# DUF1707 minibinder: mutations at the interface, one at a time

The target is the DUF1707 domain-containing protein from Nocardiopsaceae.

Target sequence: MSNGLSPARIRASDSDRERVAAALRAAVEDGRLDPAEFEERADRVYRARTLGELPPVLTDLLAPDQQPIRVDETPLAALFSPLRRSGRWVVRPRESALAVGATLELDLSDALLMRERVELTAVSVFGRIEVTVPEGVRVHIRGRSLLARRSSAVRAPRGGDAPVLEVSGLSLLGSVRIRTARRRGRLRRGRGRRTALE

Starting design, a 78-residue minibinder: SDYYPPAEMSPVSFAALVRAAAEAMREGGGTAIGRLKVFIRALERELREADPDDDNHRAQLRYVLREARRKLRELEAQ

In silico complex, binder last:
Amino acid sequence: MSNGLSPARIRASDSDRERVAAALRAAVEDGRLDPAEFEERADRVYRARTLGELPPVLTDLLAPDQQPIRVDETPLAALFSPLRRSGRWVVRPRESALAVGATLELDLSDALLMRERVELTAVSVFGRIEVTVPEGVRVHIRGRSLLARRSSAVRAPRGGDAPVLEVSGLSLLGSVRIRTARRRGRLRRGRGRRTALE
Amino acid sequence: SDYYPPAEMSPVSFAALVRAAAEAMREGGGTAIGRLKVFIRALERELREADPDDDNHRAQLRYVLREARRKLRELEAQ
């Protein structure tokens, strides 16, 4: 008998509803919705009580990987093709991440941790797993993992009651790297991001 | 679905995963589809040869096999 609570049944916050409302406004501005349809969908957003009620509002407007709220329980597995998980997604109490011949990027900067302590098992074979952790989350490396000491950019939070991400992992001919997110507000507006592809 | 992988991958399961991945890299050519096909075949063999009483190992192989098959279907549909 496990937990019983799924990501979709977590209560939505006002911020969660606003993320979806912003996407609706963008769809009106670019002509994909008319104002009447916007009103109907906005009403659904403001009445939503759970996270699971939010993605359906945008199903025909945004691909699953573009949804501002992600409650899907699709496994985190990059198998010979890359996978990135970012934005407002739910990290379950026990997550597994697998990269085989590919890179898996897990950006937890805006993620929702279901518990104050969540466990991540990261396995990489001929691959790379990169985990970005928001400020204020404590990272513990559990056991004698073969993690390639790539947590050098992890910053410990001050408080003793900070949420904890426990990481264990195995890697062969690859890497598992963990870092704490930088202050994105100032760097987000920098020119470097626009020239990274050159 | 309820196929949540075990909290930690067992050494037996990790070894099987490594063997299957290595075979895929050697025999699968340079494409994701080719590598996935070899990887799936190798995992099916690992599952057939697995200790029938090692439930955890068999469950971990089934989990990875299921995800590899799902990914192959996605790529072939593109």

Nobody has measured binding here: the structures and the outcomes I describe are all computed, so take every one as a prediction.

1. We start on helix 2 of the binder, with the mutation A21→M. If the binder takes on A21→M, its engagement with the target will likely be badly impaired, so the starting design remains the running best. Before the mutation, A21 is a small side chain resting against the target's F126. With methionine there, the model no longer settles on a reliable arrangement, so there are no new contacts to compare. My inference is about size: alanine already sits close to a large aromatic ring, and the longer methionine may not have room.

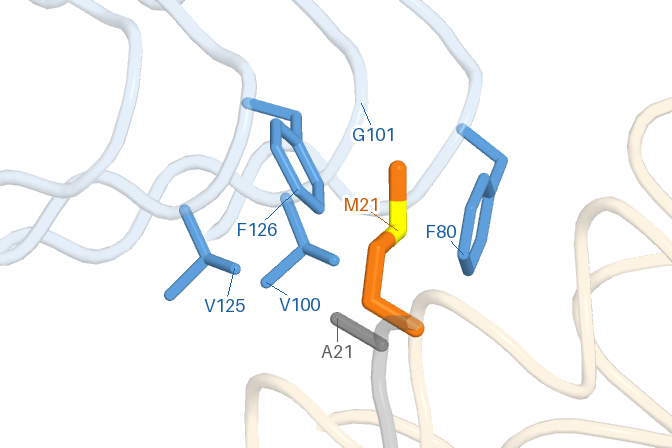
Close-up of A21→M near the target's F80, V100, G101, V125 and F126, with the old side chain in gray, the new one in orange and the target's residues in blue. In every panel, a dashed line is a polar contact in that particular model; the description keeps to bonds found in a majority of the models.

2. The next mutation is also on helix 2: V18→W. The interface with the target after V18→W is plausibly less stable, and the running best stays as it was. V18 normally nestles against V125 and L172 of the target, two greasy residues that suit a compact, greasy valine. The tryptophan leaves both and touches S96, T121 and V123 instead. The whole binder shifts, and the binder's P5 loses its contact with S96. Tryptophan is far bulkier than valine, so it probably cannot fit in the old place without moving the binder.

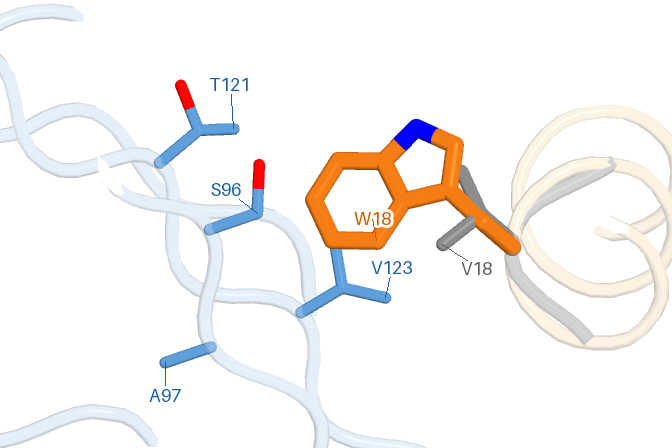
Close-up of V18→W with the old binder laid onto the new pose, showing the target's S96, A97, T121 and V123.

3. Now helix 3, and the mutation L36→M. Should L36→M be adopted, the target will be held about equally tightly, as far as the model can tell, and we do not carry it forward. L36 lies against the target's F80. The methionine keeps that contact and also reaches L79. Leucine and methionine are both nonpolar and similar in bulk, which probably explains why swapping one for the other changes so little, even with an extra neighbor.

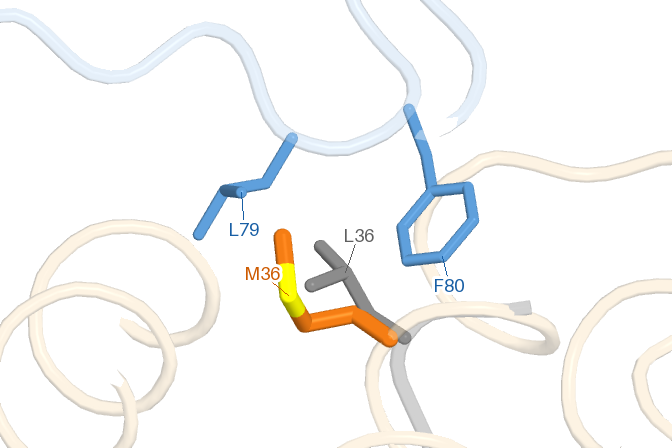
Close-up of L36→M beside the target's L79 and F80.

4. Back to helix 2 for L17→M. The L17→M mutant should bind the target far less avidly than the running best, so the running best keeps its leucine. That leucine sits against the target's V125, one nonpolar side chain on another. After the mutation, the model cannot place the binder with any certainty. Methionine is nonpolar too, so greasiness alone does not account for the drop. A plausible reading is that this spot is particular about side-chain shape, but the contacts do not prove it.

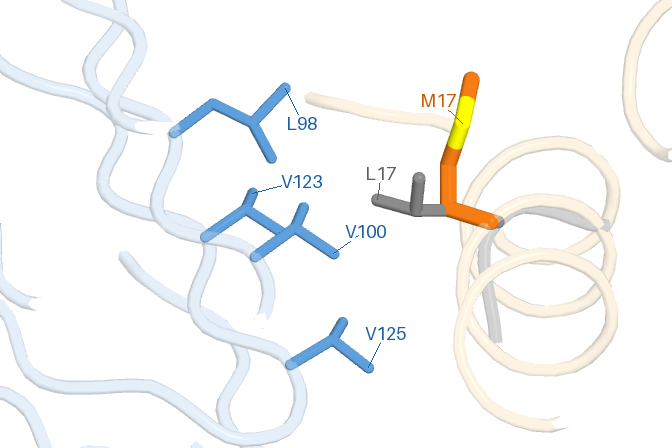
Close-up of L17→M, laid onto the earlier design's pose, with the target's L98, V100, V123 and V125.

5. Same position, different side chain: L17→F. If the binder takes on L17→F, its engagement with the target will likely be severely impaired, and the mutation is dropped. The starting point is again L17 against V125, and again the predicted placement becomes unreliable. Phenylalanine is nonpolar but larger and flat. Put this beside the methionine mutant: one replacement is flexible, the other is a rigid ring, and neither is tolerated in the model. That fits a site shaped around leucine, though it remains an inference.

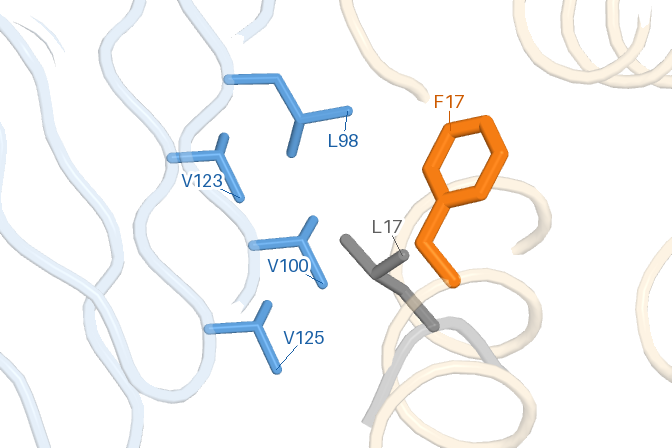
Close-up of L17→F with the target's L98, V100, V123 and V125.

6. We move to the very start of the chain, a loop, with S1→L. The interface with the target after S1→L is plausibly about as stable as before, and the running best is unchanged. S1 makes no lasting contact with the target. The leucine that replaces it only grazes M1, the target's own first residue. A greasy side chain needs a good nonpolar surface to bury against, and one fleeting touch is probably too little to matter.

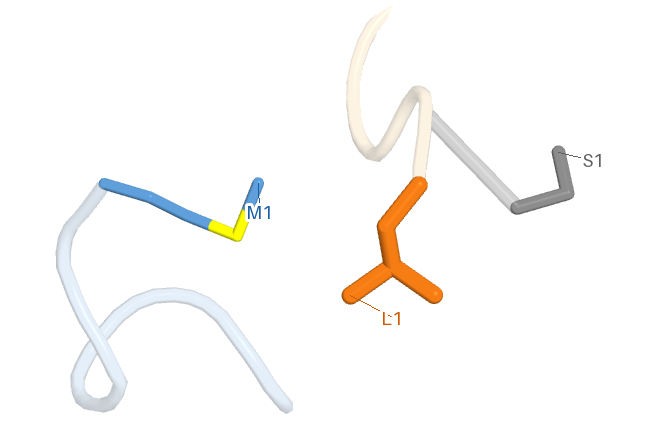
Close-up of S1→L with the old binder laid onto the new pose, showing the target's M1.

7. On helix 1, the mutation is P5→A. Should P5→A be adopted, the target will be held more weakly, by the model's estimate, so the proline stays. P5 rests against the target's S96. With alanine, the predicted pose is no longer trustworthy, and we cannot say which contacts survive. Alanine is smaller than proline and offers less surface to S96, so a lost contact is a reasonable guess, but only a guess.

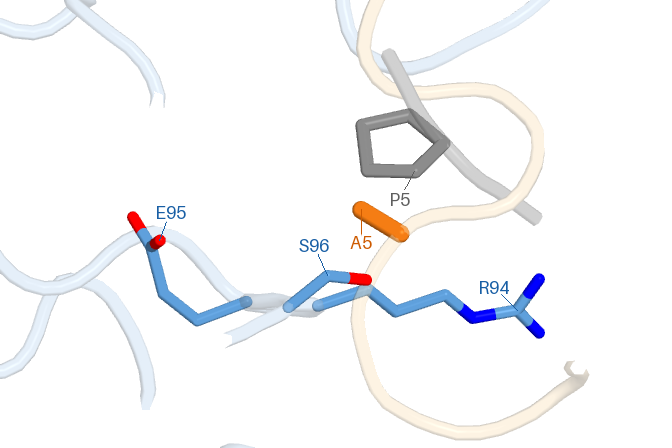
Close-up of P5→A, laid onto the earlier design's pose, with the target's R94, E95 and S96.

8. A little further along, in a loop, we have E8→S. The E8→S mutant should bind the target far less avidly than the running best, and it is not carried forward. This one is surprising, because E8 makes only slight contact with T121 and S168 of the target. The mutation removes a negative charge and shortens the side chain, and the model then loses its grip on the pose. Contacts that thin do not explain a loss this large, so I leave the cause open.

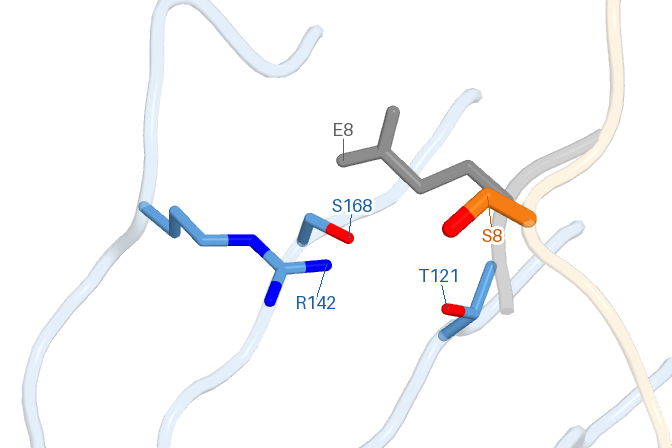
Close-up of E8→S, laid onto the earlier design's pose, with the target's T121, R142 and S168.

9. Helix 2 again, next door to the first mutation: A22→M. If the binder takes on A22→M, its engagement with the target will likely be impaired, and the running best keeps alanine here. Like its neighbor A21, A22 sits against the target's F126. Put in the methionine, and the model offers no arrangement we can rely on. The likely reason is the same one of size: a small side chain beside the ring is replaced by a long one.

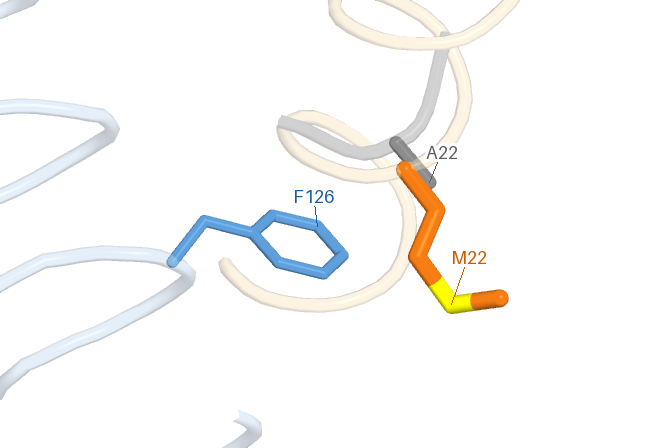
Close-up of A22→M beside the target's F126.

10. Now we return to position 36 on helix 3, this time with L36→P. The interface with the target after L36→P is plausibly more stable, and this mutant becomes the running best. The proline still lies against F80, just as the leucine did, while the binder's A32 gives up its own contact with F80. So the count of neighbors does not explain the gain. Proline is less bulky than leucine and still nonpolar, which may suit the space beside this ring.

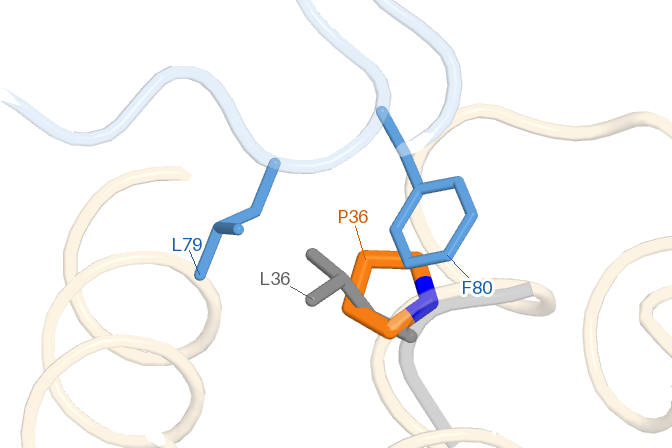
Close-up of L36→P with the target's L79 and F80.

11. Still on helix 3, the mutation is F39→Y. Should F39→Y be adopted, the target will be held much more weakly, the model suggests, so P36 goes forward with F39 intact. F39 touches both F80 and V100 of the target, a thoroughly nonpolar setting. Tyrosine is nearly the same ring with a hydroxyl added, yet the predicted pose falls apart. The probable problem is that polar hydroxyl, which gains little among greasy neighbors.

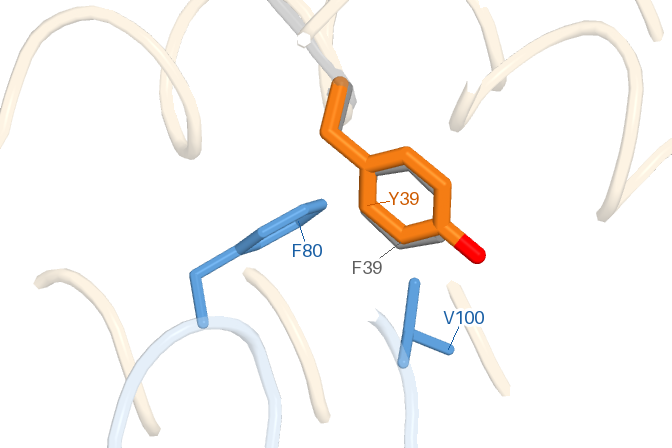
Close-up of F39→Y, laid onto the earlier design's pose, with the target's F80 and V100.

12. Back to helix 1, with P6→L. The P6→L mutant should bind the target more avidly than the running best, and it takes over that role. P6 has no lasting contact with the target, whereas L6 settles against S96. Around it, contacts are traded. The binder's Y4 now touches E95 and T121 and forms a hydrogen bond with T121. In exchange, P5 leaves S96, and the hydrogen bond from A7's backbone to T121 disappears. A larger nonpolar side chain that finds a surface probably helps, but the rearrangement around it may matter just as much.

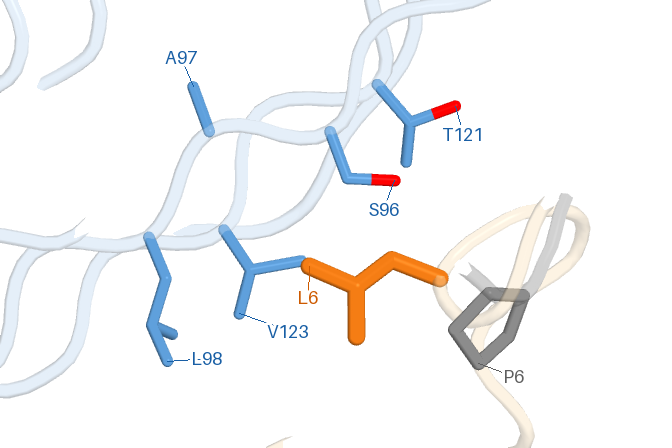
Close-up of P6→L with the target's S96, A97, L98, T121 and V123.

13. Helix 4 comes next, with E67→L. If the binder takes on E67→L, its engagement with the target will likely be enhanced, so this mutant is the new running best. E67 lies against the target's P75, and L67 keeps that contact. Meanwhile the binder's K71 picks up a contact with L79. Glutamate carries a charge that proline cannot answer, while leucine is nonpolar like proline itself, so the better match in polarity is the likely source of the gain.

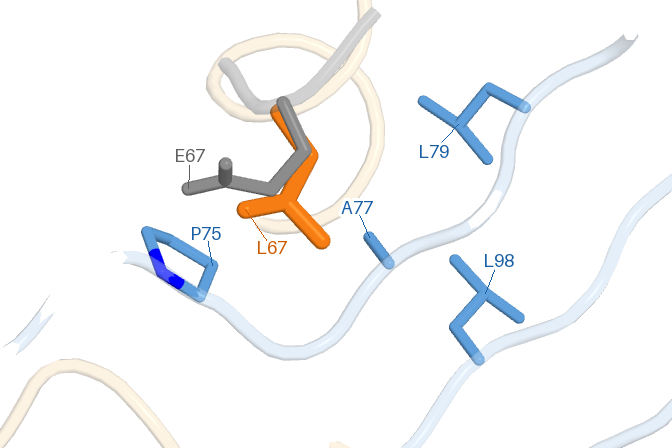
Close-up of E67→L with the target's P75, A77, L79 and L98.

14. We revisit position 5 on helix 1, now beside L6, with P5→D. The interface with the target after P5→D is plausibly about as stable as before, and the running best does not change. In this background P5 has no lasting contact with the target. The aspartate gains one, a salt bridge with the target's R94, negative against positive. It looks attractive, yet the prediction barely moves. Perhaps the cost of stripping water from two charged groups cancels the benefit.

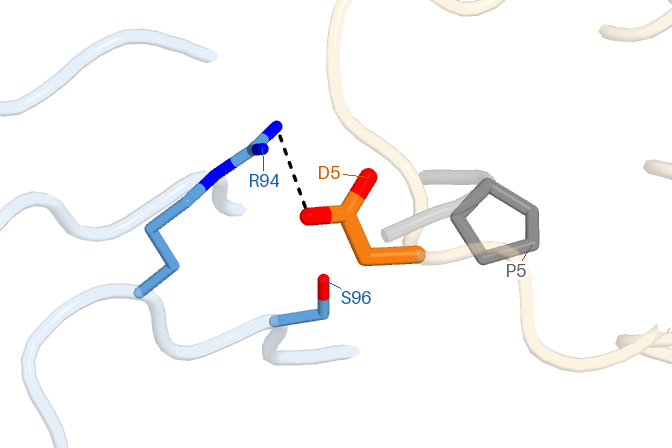
Close-up of P5→D with the target's R94 and S96.

15. On helix 4, the mutation is K71→R. Should K71→R be adopted, the target will be held about equally tightly, going by the computed result, and lysine stays. K71 rests against L79 and hydrogen-bonds to S81, and R71 does both as well. Elsewhere, A21 loses its contact with V125. Both side chains are long and positively charged, which is probably why they are interchangeable here.

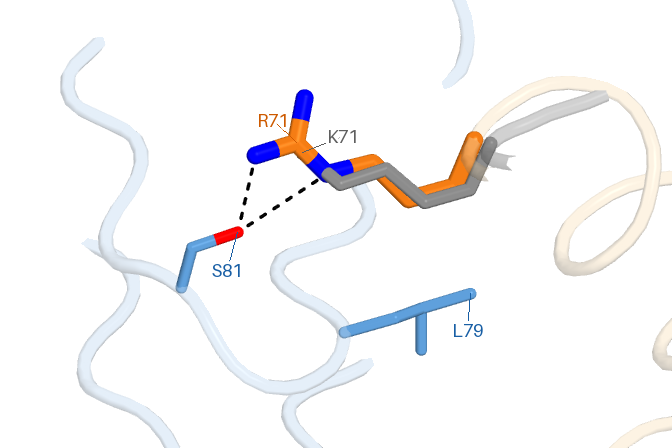
Close-up of K71→R with the target's L79 and S81.

16. Position 36 comes up once more, with P36→A. The P36→A mutant should bind the target just about as well as the running best does, so proline remains. P36 lies against F80, but A36 only brushes it. The binder's A32 regains a contact with F80, and K71 loses its hydrogen bond to S81. Alanine, like proline, is smaller than leucine, so this result fits the idea that modest bulk suits the position.

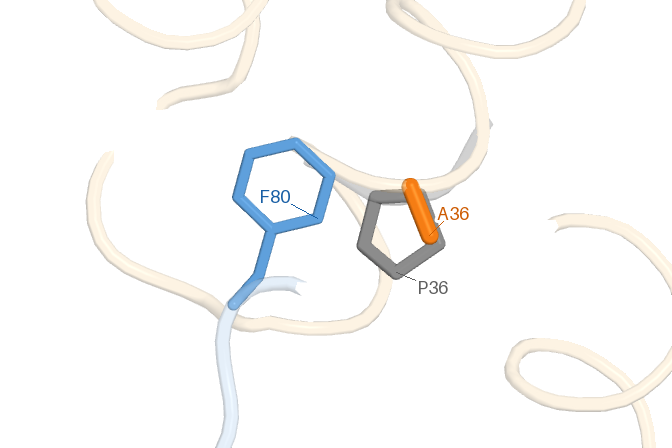
Close-up of P36→A beside the target's F80.

17. Finally, the loop residue E8 again, with E8→H. If the binder takes on E8→H, its engagement with the target will likely be preserved, more or less, and the running best stands. Neither E8 nor H8 has a lasting contact with the target in this background, though A21 again loses its touch on V125. With no direct contact before or after, a small effect is reasonable. It does not tell us why serine does so badly in the earlier background.

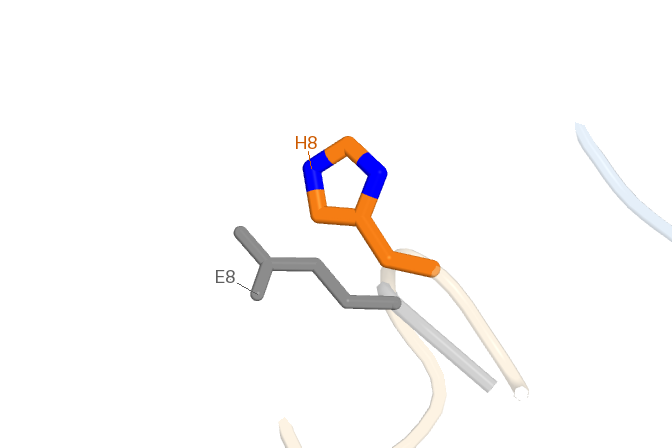
Close-up of E8→H, where no target residue is close enough to be drawn.

So the overall best is the mutant carrying L36→P, P6→L and E67→L together, and it is predicted to bind far better than the starting design.

Final design: SDYYPLAEMSPVSFAALVRAAAEAMREGGGTAIGRPKVFIRALERELREADPDDDNHRAQLRYVLRLARRKLRELEAQ

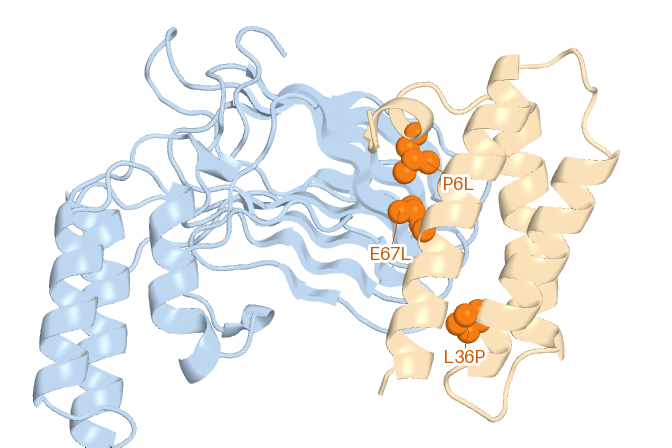
The whole final complex, with the target in pale blue, the binder in pale orange, and the side chains that differ from the start as orange spheres.

What does this target want from a binder, then? The predictions favor a nonpolar core with a close fit. Helix 2 carries much of it: F14, L17 and V18 cover V123, V125, L170 and L172 of the target. Keep leucine at 17, since both methionine and phenylalanine are predicted to cost a great deal, and avoid tryptophan at 18. Keep positions 21 and 22 small, because methionine is predicted to hurt at either one.

On helix 3, the predictions favor a plain phenylalanine at 39, against F80 and V100, without tyrosine's hydroxyl. At 36, proline is predicted to beat leucine, alanine does about as well as proline, and methionine offers nothing over leucine.

Toward the edges, nonpolar side chains still pay where they meet a surface: leucine at 6 against S96, and leucine at 67 against P75. The gain at 6 comes with a reshuffle of its neighbors, so its cause is less certain. At 71, a long positive side chain serves, lysine or arginine alike, reaching L79 and S81. Y3 and Y4 lie against the target's R94, but neither is tested here.

Two cautions remain. At position 5, alanine is predicted to hurt in the starting design, while aspartate is neutral once L6 is present, so a new salt bridge is no guarantee of a gain. At position 8, avoid serine, even though the contacts do not tell us why.